# Minibinder variants against trehalose 6-phosphate phosphatase

The target is trehalose 6-phosphate phosphatase from Pectobacteriaceae.

Target sequence: MRQPDAFPAFRLSDSAFFFDIDGTLAEICARPEEATVPRGRLSLLHALFRACDGAVGIISGRRLADIDGLLVPLLLPAAGIHGGERRRADGTIHRCEARLPAELSLRLKYWVDQHPGAFLEAKGDTAVALHYRQCPECEPEALGLASALSEDYPQWAAQPGKCVVEIKPERVNKGAALRTFMTEAPFQGRLPVFVGDDLTDEQGFDAAQALGGIGIKIGAGPTCARHRLPSVDAVGEWLSGLTTLADPPCADKAVSR

Starting binder sequence: GSDEILELIKRIEDPKFRRAWEALYENYPDDRLDVVNRYLIVYPDQSEILNELKEAILRKLRQ

Predicted starting complex, target first:
């Protein structure tokens, strides 16, 4: 097992950091609304934000409003819905303009009407999640429908999850969100570091590494990330190590003006 | 009385916005200026109270 000193040294002025939330900054809970980011970890995240001159962002499957609620009072650059909505460092919000094709939506609605217990969750006009937790025997048909829809509509992709499959624009994914941030100040020209824990984060690891940066996988399991931390707690410890090297402002230096 | 920033926070009508500012005040004293500048970017419709908060923060930093 390689020791922590096998991690690359980070020059914070040359690095851009991107974090998932669930399973990375926050423990996974039975219900998403129960998730929390401890205040100490929020303080470390903001210290990193300052040390990187603002080059810290969130890339999550959660909506922007949920991200902001979890990180109160911090307002970071953030991509929600895997990039379907994104707040730039300058505060402007960009939402994916792709709209679900009417025929695709009708095929989903027809299928759901024929399968009691299944239902659709609209995510604006851009994405839809097909939930089948109350009809778990429907899973092969639900996945088959999603696959067929993505074949018929190649600009749309199926993203399976636990008793759910989401249909979203193919170009909306965490890797694409990272690449877009990296074209904008203050991220541009830096080496990206992407930290995440699940399958949707693999595209983020791949994007960061293709740009000469680092992916950090949280937890066990196969990954394309070159580095790993074992847990959410380890992320907190890692953040502490990154930010402890910078001394806090000294009060006796604050009166020089 | 001596805390101009707290008095301004009490004037915030939106409970979620006020709670965010209370958390900032209490838990992040060294980050107030950076965060208010982020809020001015993200919530330009709140710029009046946010600029008052920013000026109060700047005054306290000069002390």

All structures and binding outcomes here are computational predictions, and none comes from an experiment.

## Round 1: Ala20Leu and Asp31Thr

With Ala20Leu and Asp31Thr, computed binding goes down sharply from the starting design. Originally, binder Ala20 in helix 2 rests on target Pro73, while binder Asp31, in a loop, lies against target His46 and forms a salt bridge with target Arg50. The variant has no reliable docked position. Crowding by leucine or loss of the negative charge could each be responsible. The starting design remains the running best.

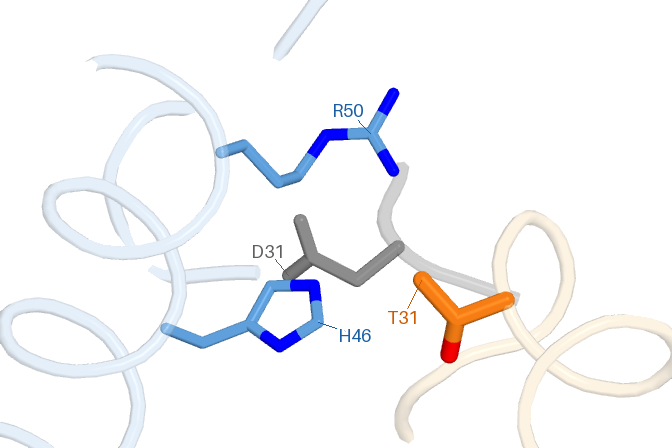
Asp31Thr beside target His46 and Arg50, with the old side chain in gray, the new one in orange and target residues in blue. Each close-up shows one of several predicted models, with close polar atoms joined by dashes; the text counts only contacts that most of the models share.

## Round 2: Asp31Glu and Arg38Met

Asp31Glu with Arg38Met leaves predicted affinity about the same. Binder Glu31 still touches target His46 but loses the salt bridge. In helix 3, binder Arg38 hydrogen-bonds to the backbone of target Leu75 and Ala89, close to the like charge of target Arg87. Methionine trades these interactions for packing against target Phe49, Leu74 and Leu75. Gains and losses may cancel, and neither mutation is kept.

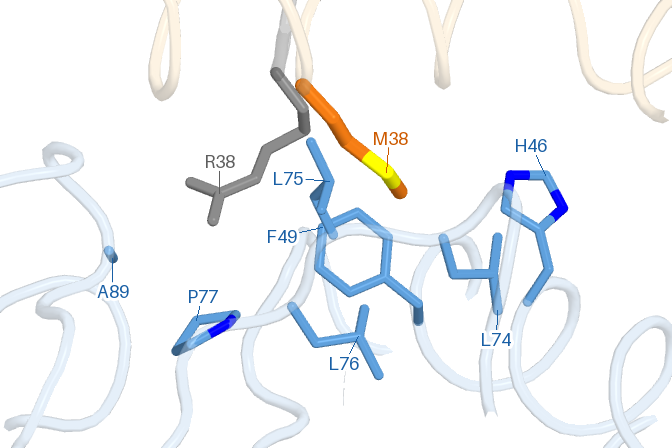
Arg38Met among target residues including Phe49, Leu74, Leu75 and Ala89.

## Round 3: Asp34Ala and Arg38Ala

Under Asp34Ala and Arg38Ala, the modelled interface deteriorates badly. These helix 3 truncations remove the salt bridge from binder Asp34 to target Arg50, along with the hydrogen bonds from binder Arg38, and no convincing complex forms. Unlike methionine, alanine probably offers too little surface in compensation, though the two mutations cannot be judged separately. Both are dropped.

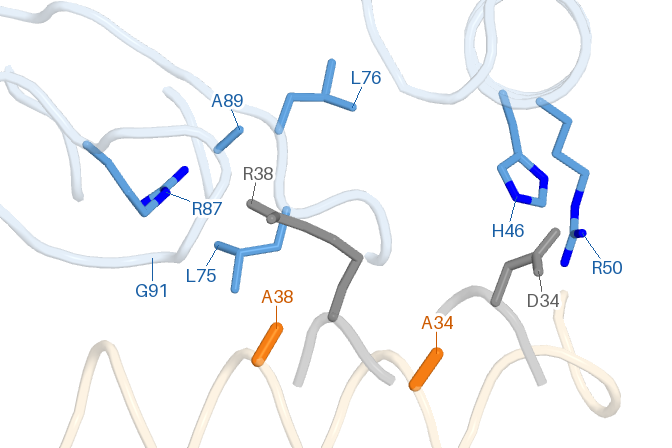
Asp34Ala and Arg38Ala near target His46, Arg50, Leu75 and Arg87.

## Round 4: Val42Leu

Predicted affinity is far lower with Val42Leu. Binder Val42, in helix 3, sits against target Leu75 and Arg87, whereas the leucine variant cannot be placed with confidence. Both side chains are hydrophobic, so shape is the likely issue: leucine reaches farther and may not fit the space. Valine stays.

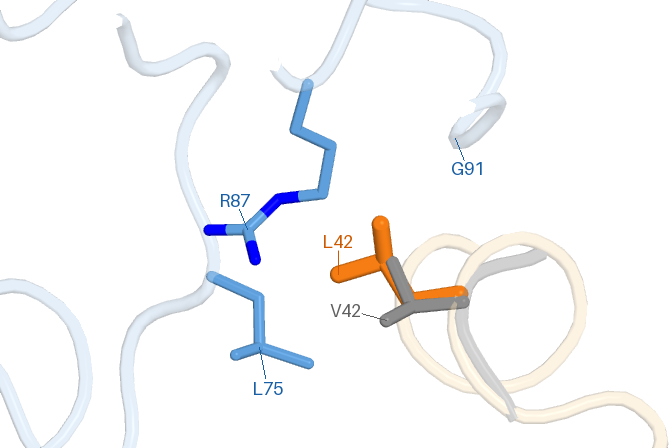
Val42Leu overlaid on the earlier design's pose, with target Leu75, Arg87 and Gly91.

## Round 5: Val35Phe

Val35Phe sends computed binding up by a large margin. Binder Val35, in helix 3, only grazes target His46 and Pro73. Phenylalanine packs against both and also reaches target Leu74, while binder Arg38 adds contact with target Leu75. The broad ring appears to fill space that valine leaves empty. This variant becomes the running best.

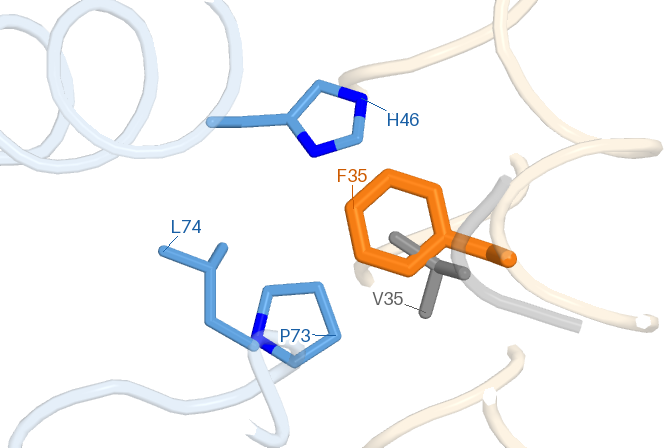
Val35Phe with target His46, Pro73 and Leu74.

## Round 6: Phe35Asn

After Phe35Asn, predicted affinity is much lower. Binder Asn35 scarcely reaches target His46 and gives up the packing against target Pro73 and Leu74. Contacts gained elsewhere, including a hydrogen bond from binder Asp31 to target His46, do not make up the difference. A small polar amide seems a poor substitute for the ring on this largely nonpolar patch, and Phe35 is retained.

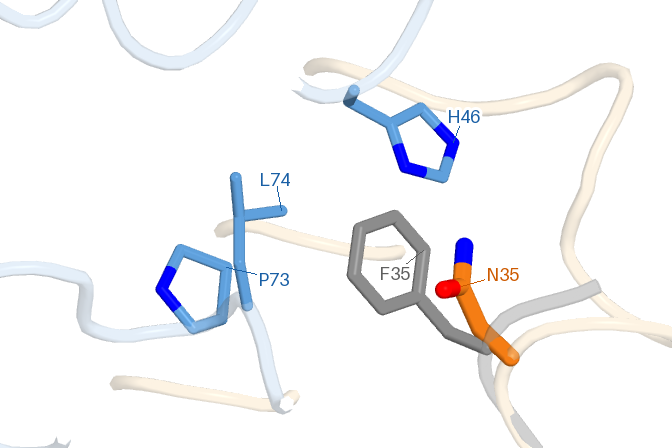
Phe35Asn beside target His46, Pro73 and Leu74.

## Round 7: Ala23Leu and Arg38Ile

With Ala23Leu and Arg38Ile together, the modelled interface improves. Binder Ala23, in helix 2, has no consistent contact in the running best, but leucine reaches target Pro73. Binder Ile38 keeps the packing against target Leu75, shedding both arginine's hydrogen bonds and its likely repulsion from target Arg87. Elsewhere, binder Tyr28 gains target Leu74 and binder Asp31 hydrogen-bonds to target His46, while binder Asn27 loses its hydrogen bond to target Arg39.

Better nonpolar coverage and relief of the charge conflict are both plausible causes, so neither mutation takes sole credit. Both enter the running best.

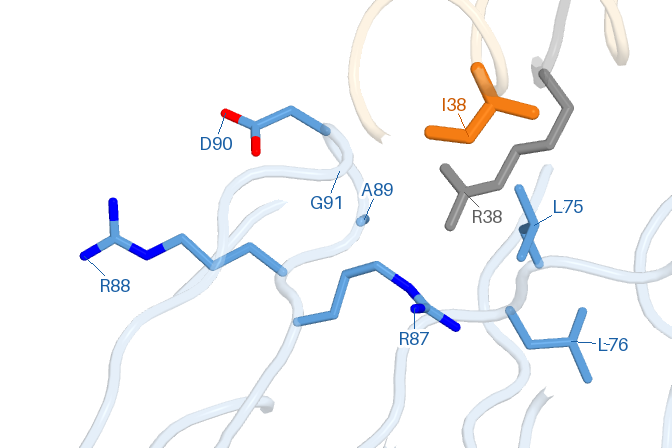
Arg38Ile with target Leu75, Leu76 and the stretch from Arg87 to Gly91.

## Round 8: Phe35Pro and Tyr39Phe

Combining Phe35Pro and Tyr39Phe drives computed binding steeply down. In the running best, binder Phe35 contacts target His46 and Leu74, and binder Tyr39 hydrogen-bonds to the backbone of target Pro73 while leaning on target Leu75. The variant yields no dependable pose. Proline removes the aromatic ring and may distort helix 3, while Phe39 lacks the hydrogen-bonding hydroxyl. Neither is carried forward.

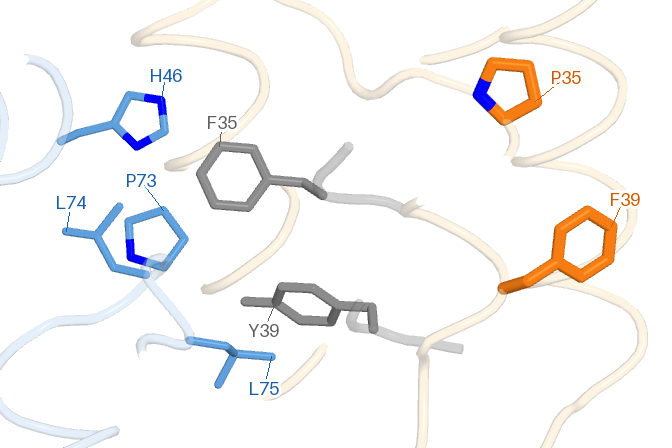
Phe35Pro and Tyr39Phe superimposed on the earlier design's pose, with target His46, Pro73, Leu74 and Leu75.

## Round 9: Asn27Met

Computed binding holds roughly steady with Asn27Met. Binder Asn27, in helix 2, only brushes target Arg39 at this stage. Methionine lies against that arginine, and binder Glu26 gains a salt bridge to it. The added contacts bring no clear benefit, for reasons they do not reveal, and the running best keeps Asn27.

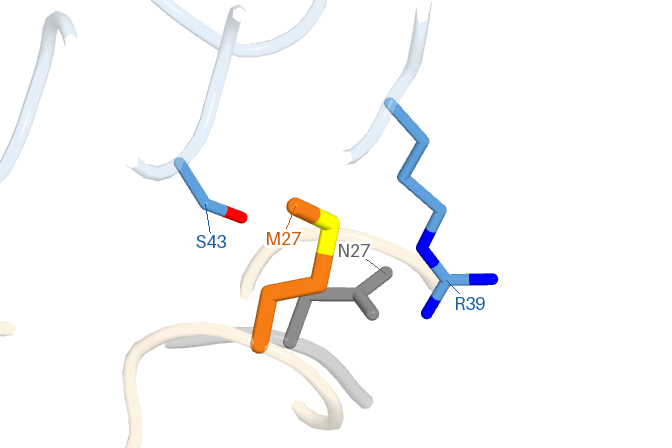
Asn27Met near target Arg39 and Ser43.

## Round 10: Leu23Ala and Ile41Leu

Leu23Ala with Ile41Leu gives lower predicted affinity. Binder Ala23 still touches target Pro73, and binder residue 41, in helix 3, shifts its contact from target Gly91 to Asp90. Binder Tyr28 loses target Leu74, although binder Ile38 and Val42 pick up target Phe49 and Arg87, respectively. Alanine may cover the proline less fully than leucine, but either mutation could carry the cost. Both are set aside.

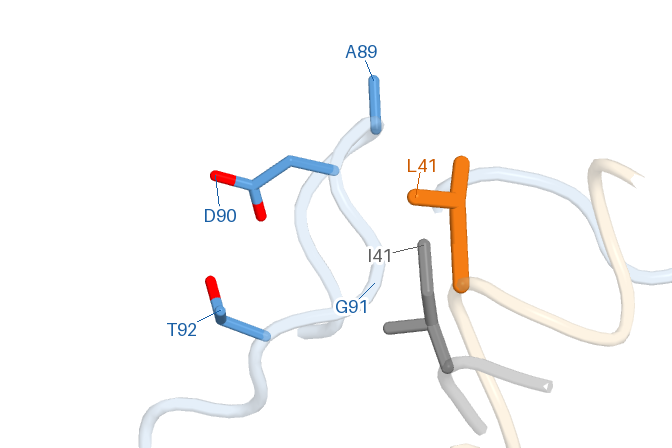
Ile41Leu alongside target Ala89, Asp90, Gly91 and Thr92.

## Round 11: Tyr28Phe and Ile41Lys

Tyr28Phe and Ile41Lys leave computed binding essentially level. In the binder's loop, Phe28 keeps tyrosine's contacts with target His46 and Pro73 and exchanges target Leu74 for Ser43. Binder Lys41 only skims target Ala89, Asp90 and Gly91, where isoleucine packs against the glycine. This suggests that neither the Tyr28 hydroxyl nor close packing at binder position 41 is essential. The running best is unchanged.

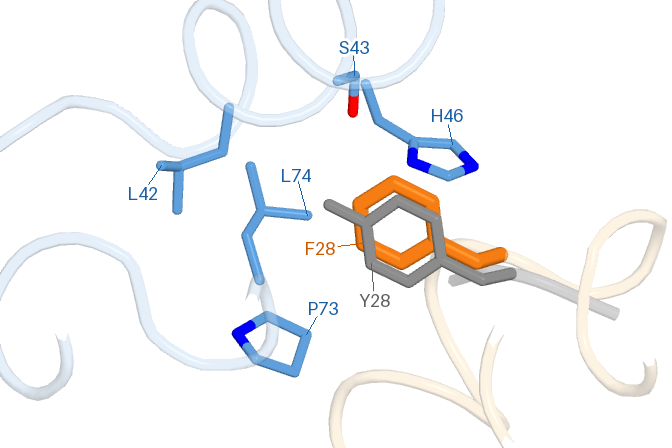
Tyr28Phe with target Leu42, Ser43, His46, Pro73 and Leu74.

## Round 12: Leu23Phe

The modelled interface deteriorates greatly with Leu23Phe. Binder Phe23 preserves the contact with target Pro73 and adds target Arg39, while binder Tyr28 loses target Leu74. These changes alone do not explain so large a drop. The rigid ring may be too bulky to let helix 2 sit as it does with leucine, which is retained.

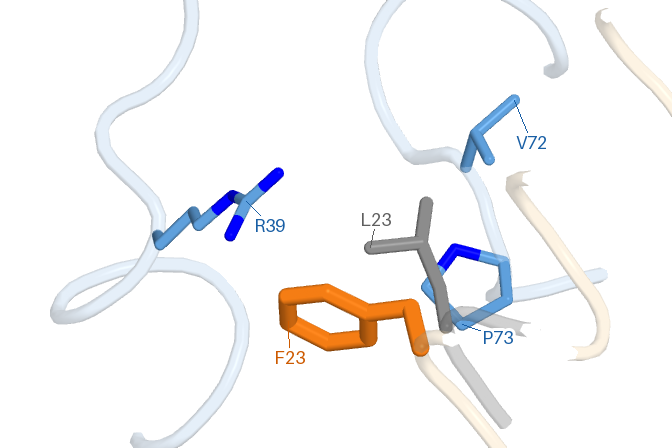
Leu23Phe beside target Arg39, Val72 and Pro73.

## Round 13: Tyr39Phe

Tyr39Phe alone makes predicted affinity far lower. No trustworthy bound arrangement emerges, even though the ring that rests on target Leu75 is still present. The only group removed is the binder hydroxyl that bonds to the backbone of target Pro73, which points to that hydrogen bond as an anchor. This mutation could also account for round 8 without any effect of proline. Tyr39 stays.

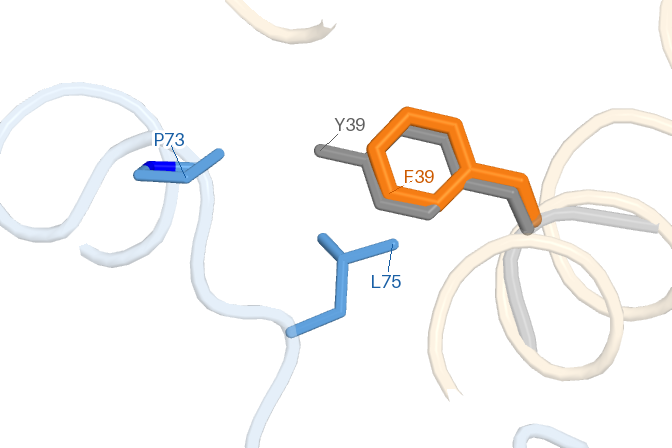
Tyr39Phe placed on the earlier design's pose, with target Pro73 and Leu75.

## Round 14: Leu24Tyr and Asp34Glu

With Leu24Tyr and Asp34Glu, computed binding goes far down. In the running best, binder Leu24 in helix 2 touches target Pro73, and binder Asp34 pairs with target Arg50. The variant's placement is too uncertain to assign contacts. Tyrosine may crowd the proline, or the longer glutamate may misplace the charge. The pair is discarded.

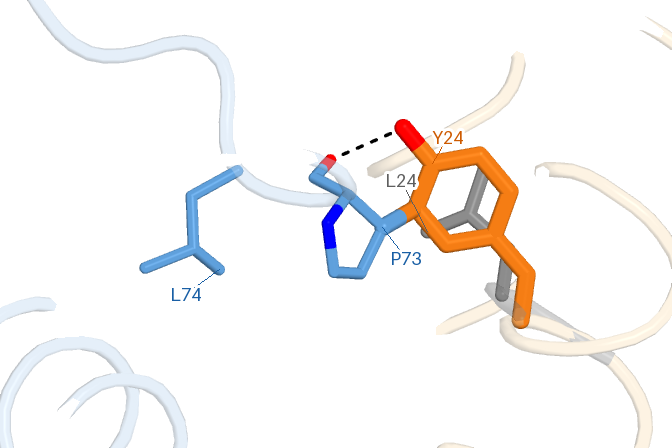
Leu24Tyr next to target Pro73 and Leu74.

## Round 15: Phe17Ile and Leu24Val

Predicted affinity barely moves with Phe17Ile and Leu24Val, both in helix 2. Binder residue 17 makes no persistent target contact in either form, and Val24 touches target Pro73 as leucine does. Binder Ala20 and Phe35 gain contact with that proline, while binder Tyr28 loses target Leu74. The mutations could be individually neutral or could offset each other. This variant is not adopted.

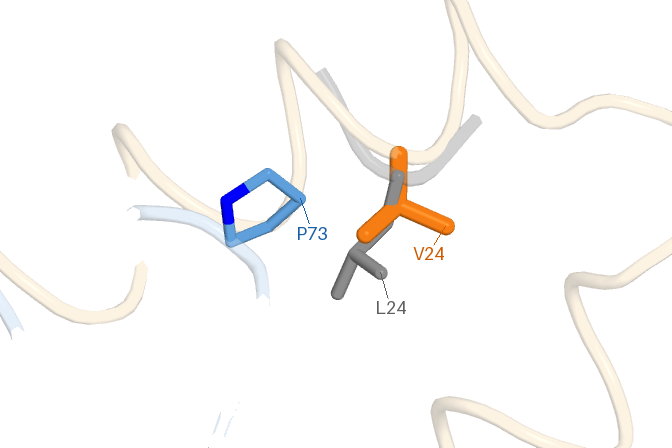
Leu24Val beside target Pro73.

## Round 16: Leu24Val

With Leu24Val on its own, predicted affinity is higher. Binder Val24 maintains the contact with target Pro73, and binder Phe35 now packs against that proline too. The smaller side chain may let its neighbors settle more closely around the target loop. Comparison with round 15 suggests that Phe17Ile cancels this benefit, perhaps through the binder's internal packing. Val24 joins the running best.

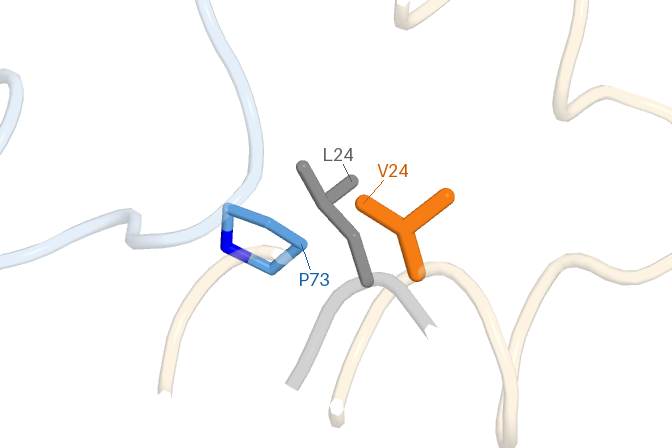
A close view of Leu24Val and target Pro73.

## Round 17: Arg19Gly and Leu23Phe

Arg19Gly with Leu23Phe makes the modelled interface deteriorate severely. Binder Arg19 lies near the like charge of target Arg39, and binder Leu23 now covers target Val72 and Pro73. The variant finds no credible docking position. Glycine removes the charge conflict but may weaken helix 2, and Leu23Phe is already costly alone in round 12, so glycine's share is unknown. Neither is kept.

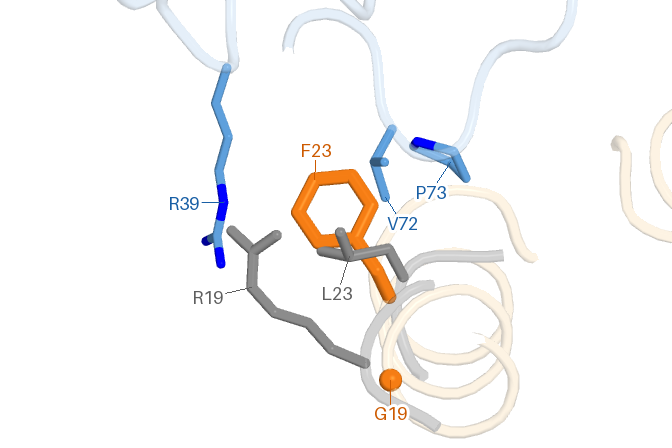
Arg19Gly and Leu23Phe with target Arg39, Val72 and Pro73.

## Round 18: Phe35Thr

Computed binding goes down heavily with Phe35Thr. Binder Phe35 spans target His46, Pro73 and Leu74, whereas the threonine variant has no well-defined bound pose. Threonine is about the size of valine and more polar, so it probably cannot cover this patch. Phe35 remains.

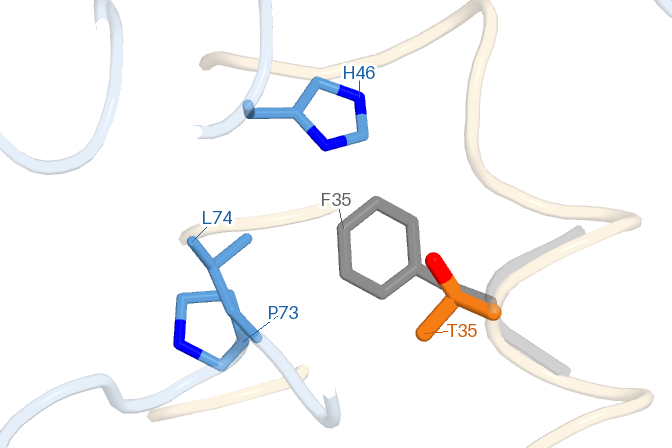
Phe35Thr overlaid on the earlier design's pose, with target His46, Pro73 and Leu74.

## The final design

The best design overall comes from round 16 and carries Ala23Leu, Leu24Val, Val35Phe and Arg38Ile. Its predicted affinity is far higher than that of the starting design, and its interface is modelled with confidence.

Final binder sequence: GSDEILELIKRIEDPKFRRAWELVYENYPDDRLDFVNIYLIVYPDQSEILNELKEAILRKLRQ

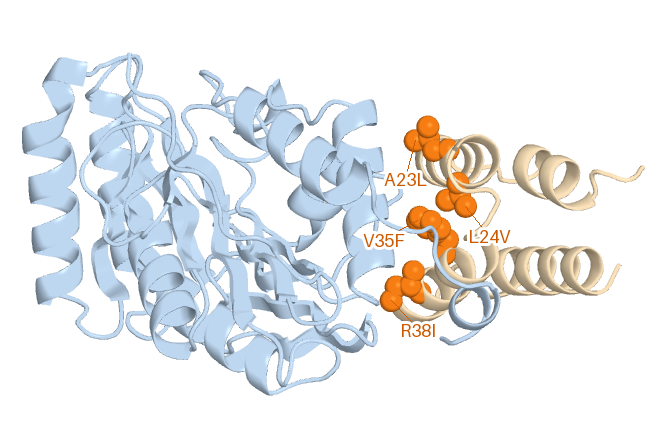
The whole final complex, with the target in pale blue, the binder in pale orange and side chains that differ from the start as orange spheres.

## What this target wants from a binder

The predictions favor closely fitted nonpolar packing around the target loop from Val72 to Leu75, together with a hydrogen bond to its backbone. The clearest preferences lie in binder helix 3. Position 35 does best with phenylalanine across target His46, Pro73 and Leu74, far ahead of valine, asparagine or threonine. Position 39 needs tyrosine, whose hydroxyl reaches the backbone of target Pro73. Position 42, against target Leu75, strongly favors valine over leucine.

In binder helix 2, size matters around target Pro73. Leucine is favored over phenylalanine at position 23, and valine over leucine at position 24. Binder Phe17 appears worth keeping despite having no lasting target contact.

Around this core, the best design sets binder Asp31 and Asp34 against target Arg50, and uncharged Ile38 on target Leu75, although these binder positions change only in paired mutations and their individual value is uncertain. Binder positions 27, 28 and 41 seem more tolerant. The predictions argue against small or polar side chains at binder position 35, removal of the hydroxyl at 39, and extra bulk at 23, 24 or 42 beyond the favored residues.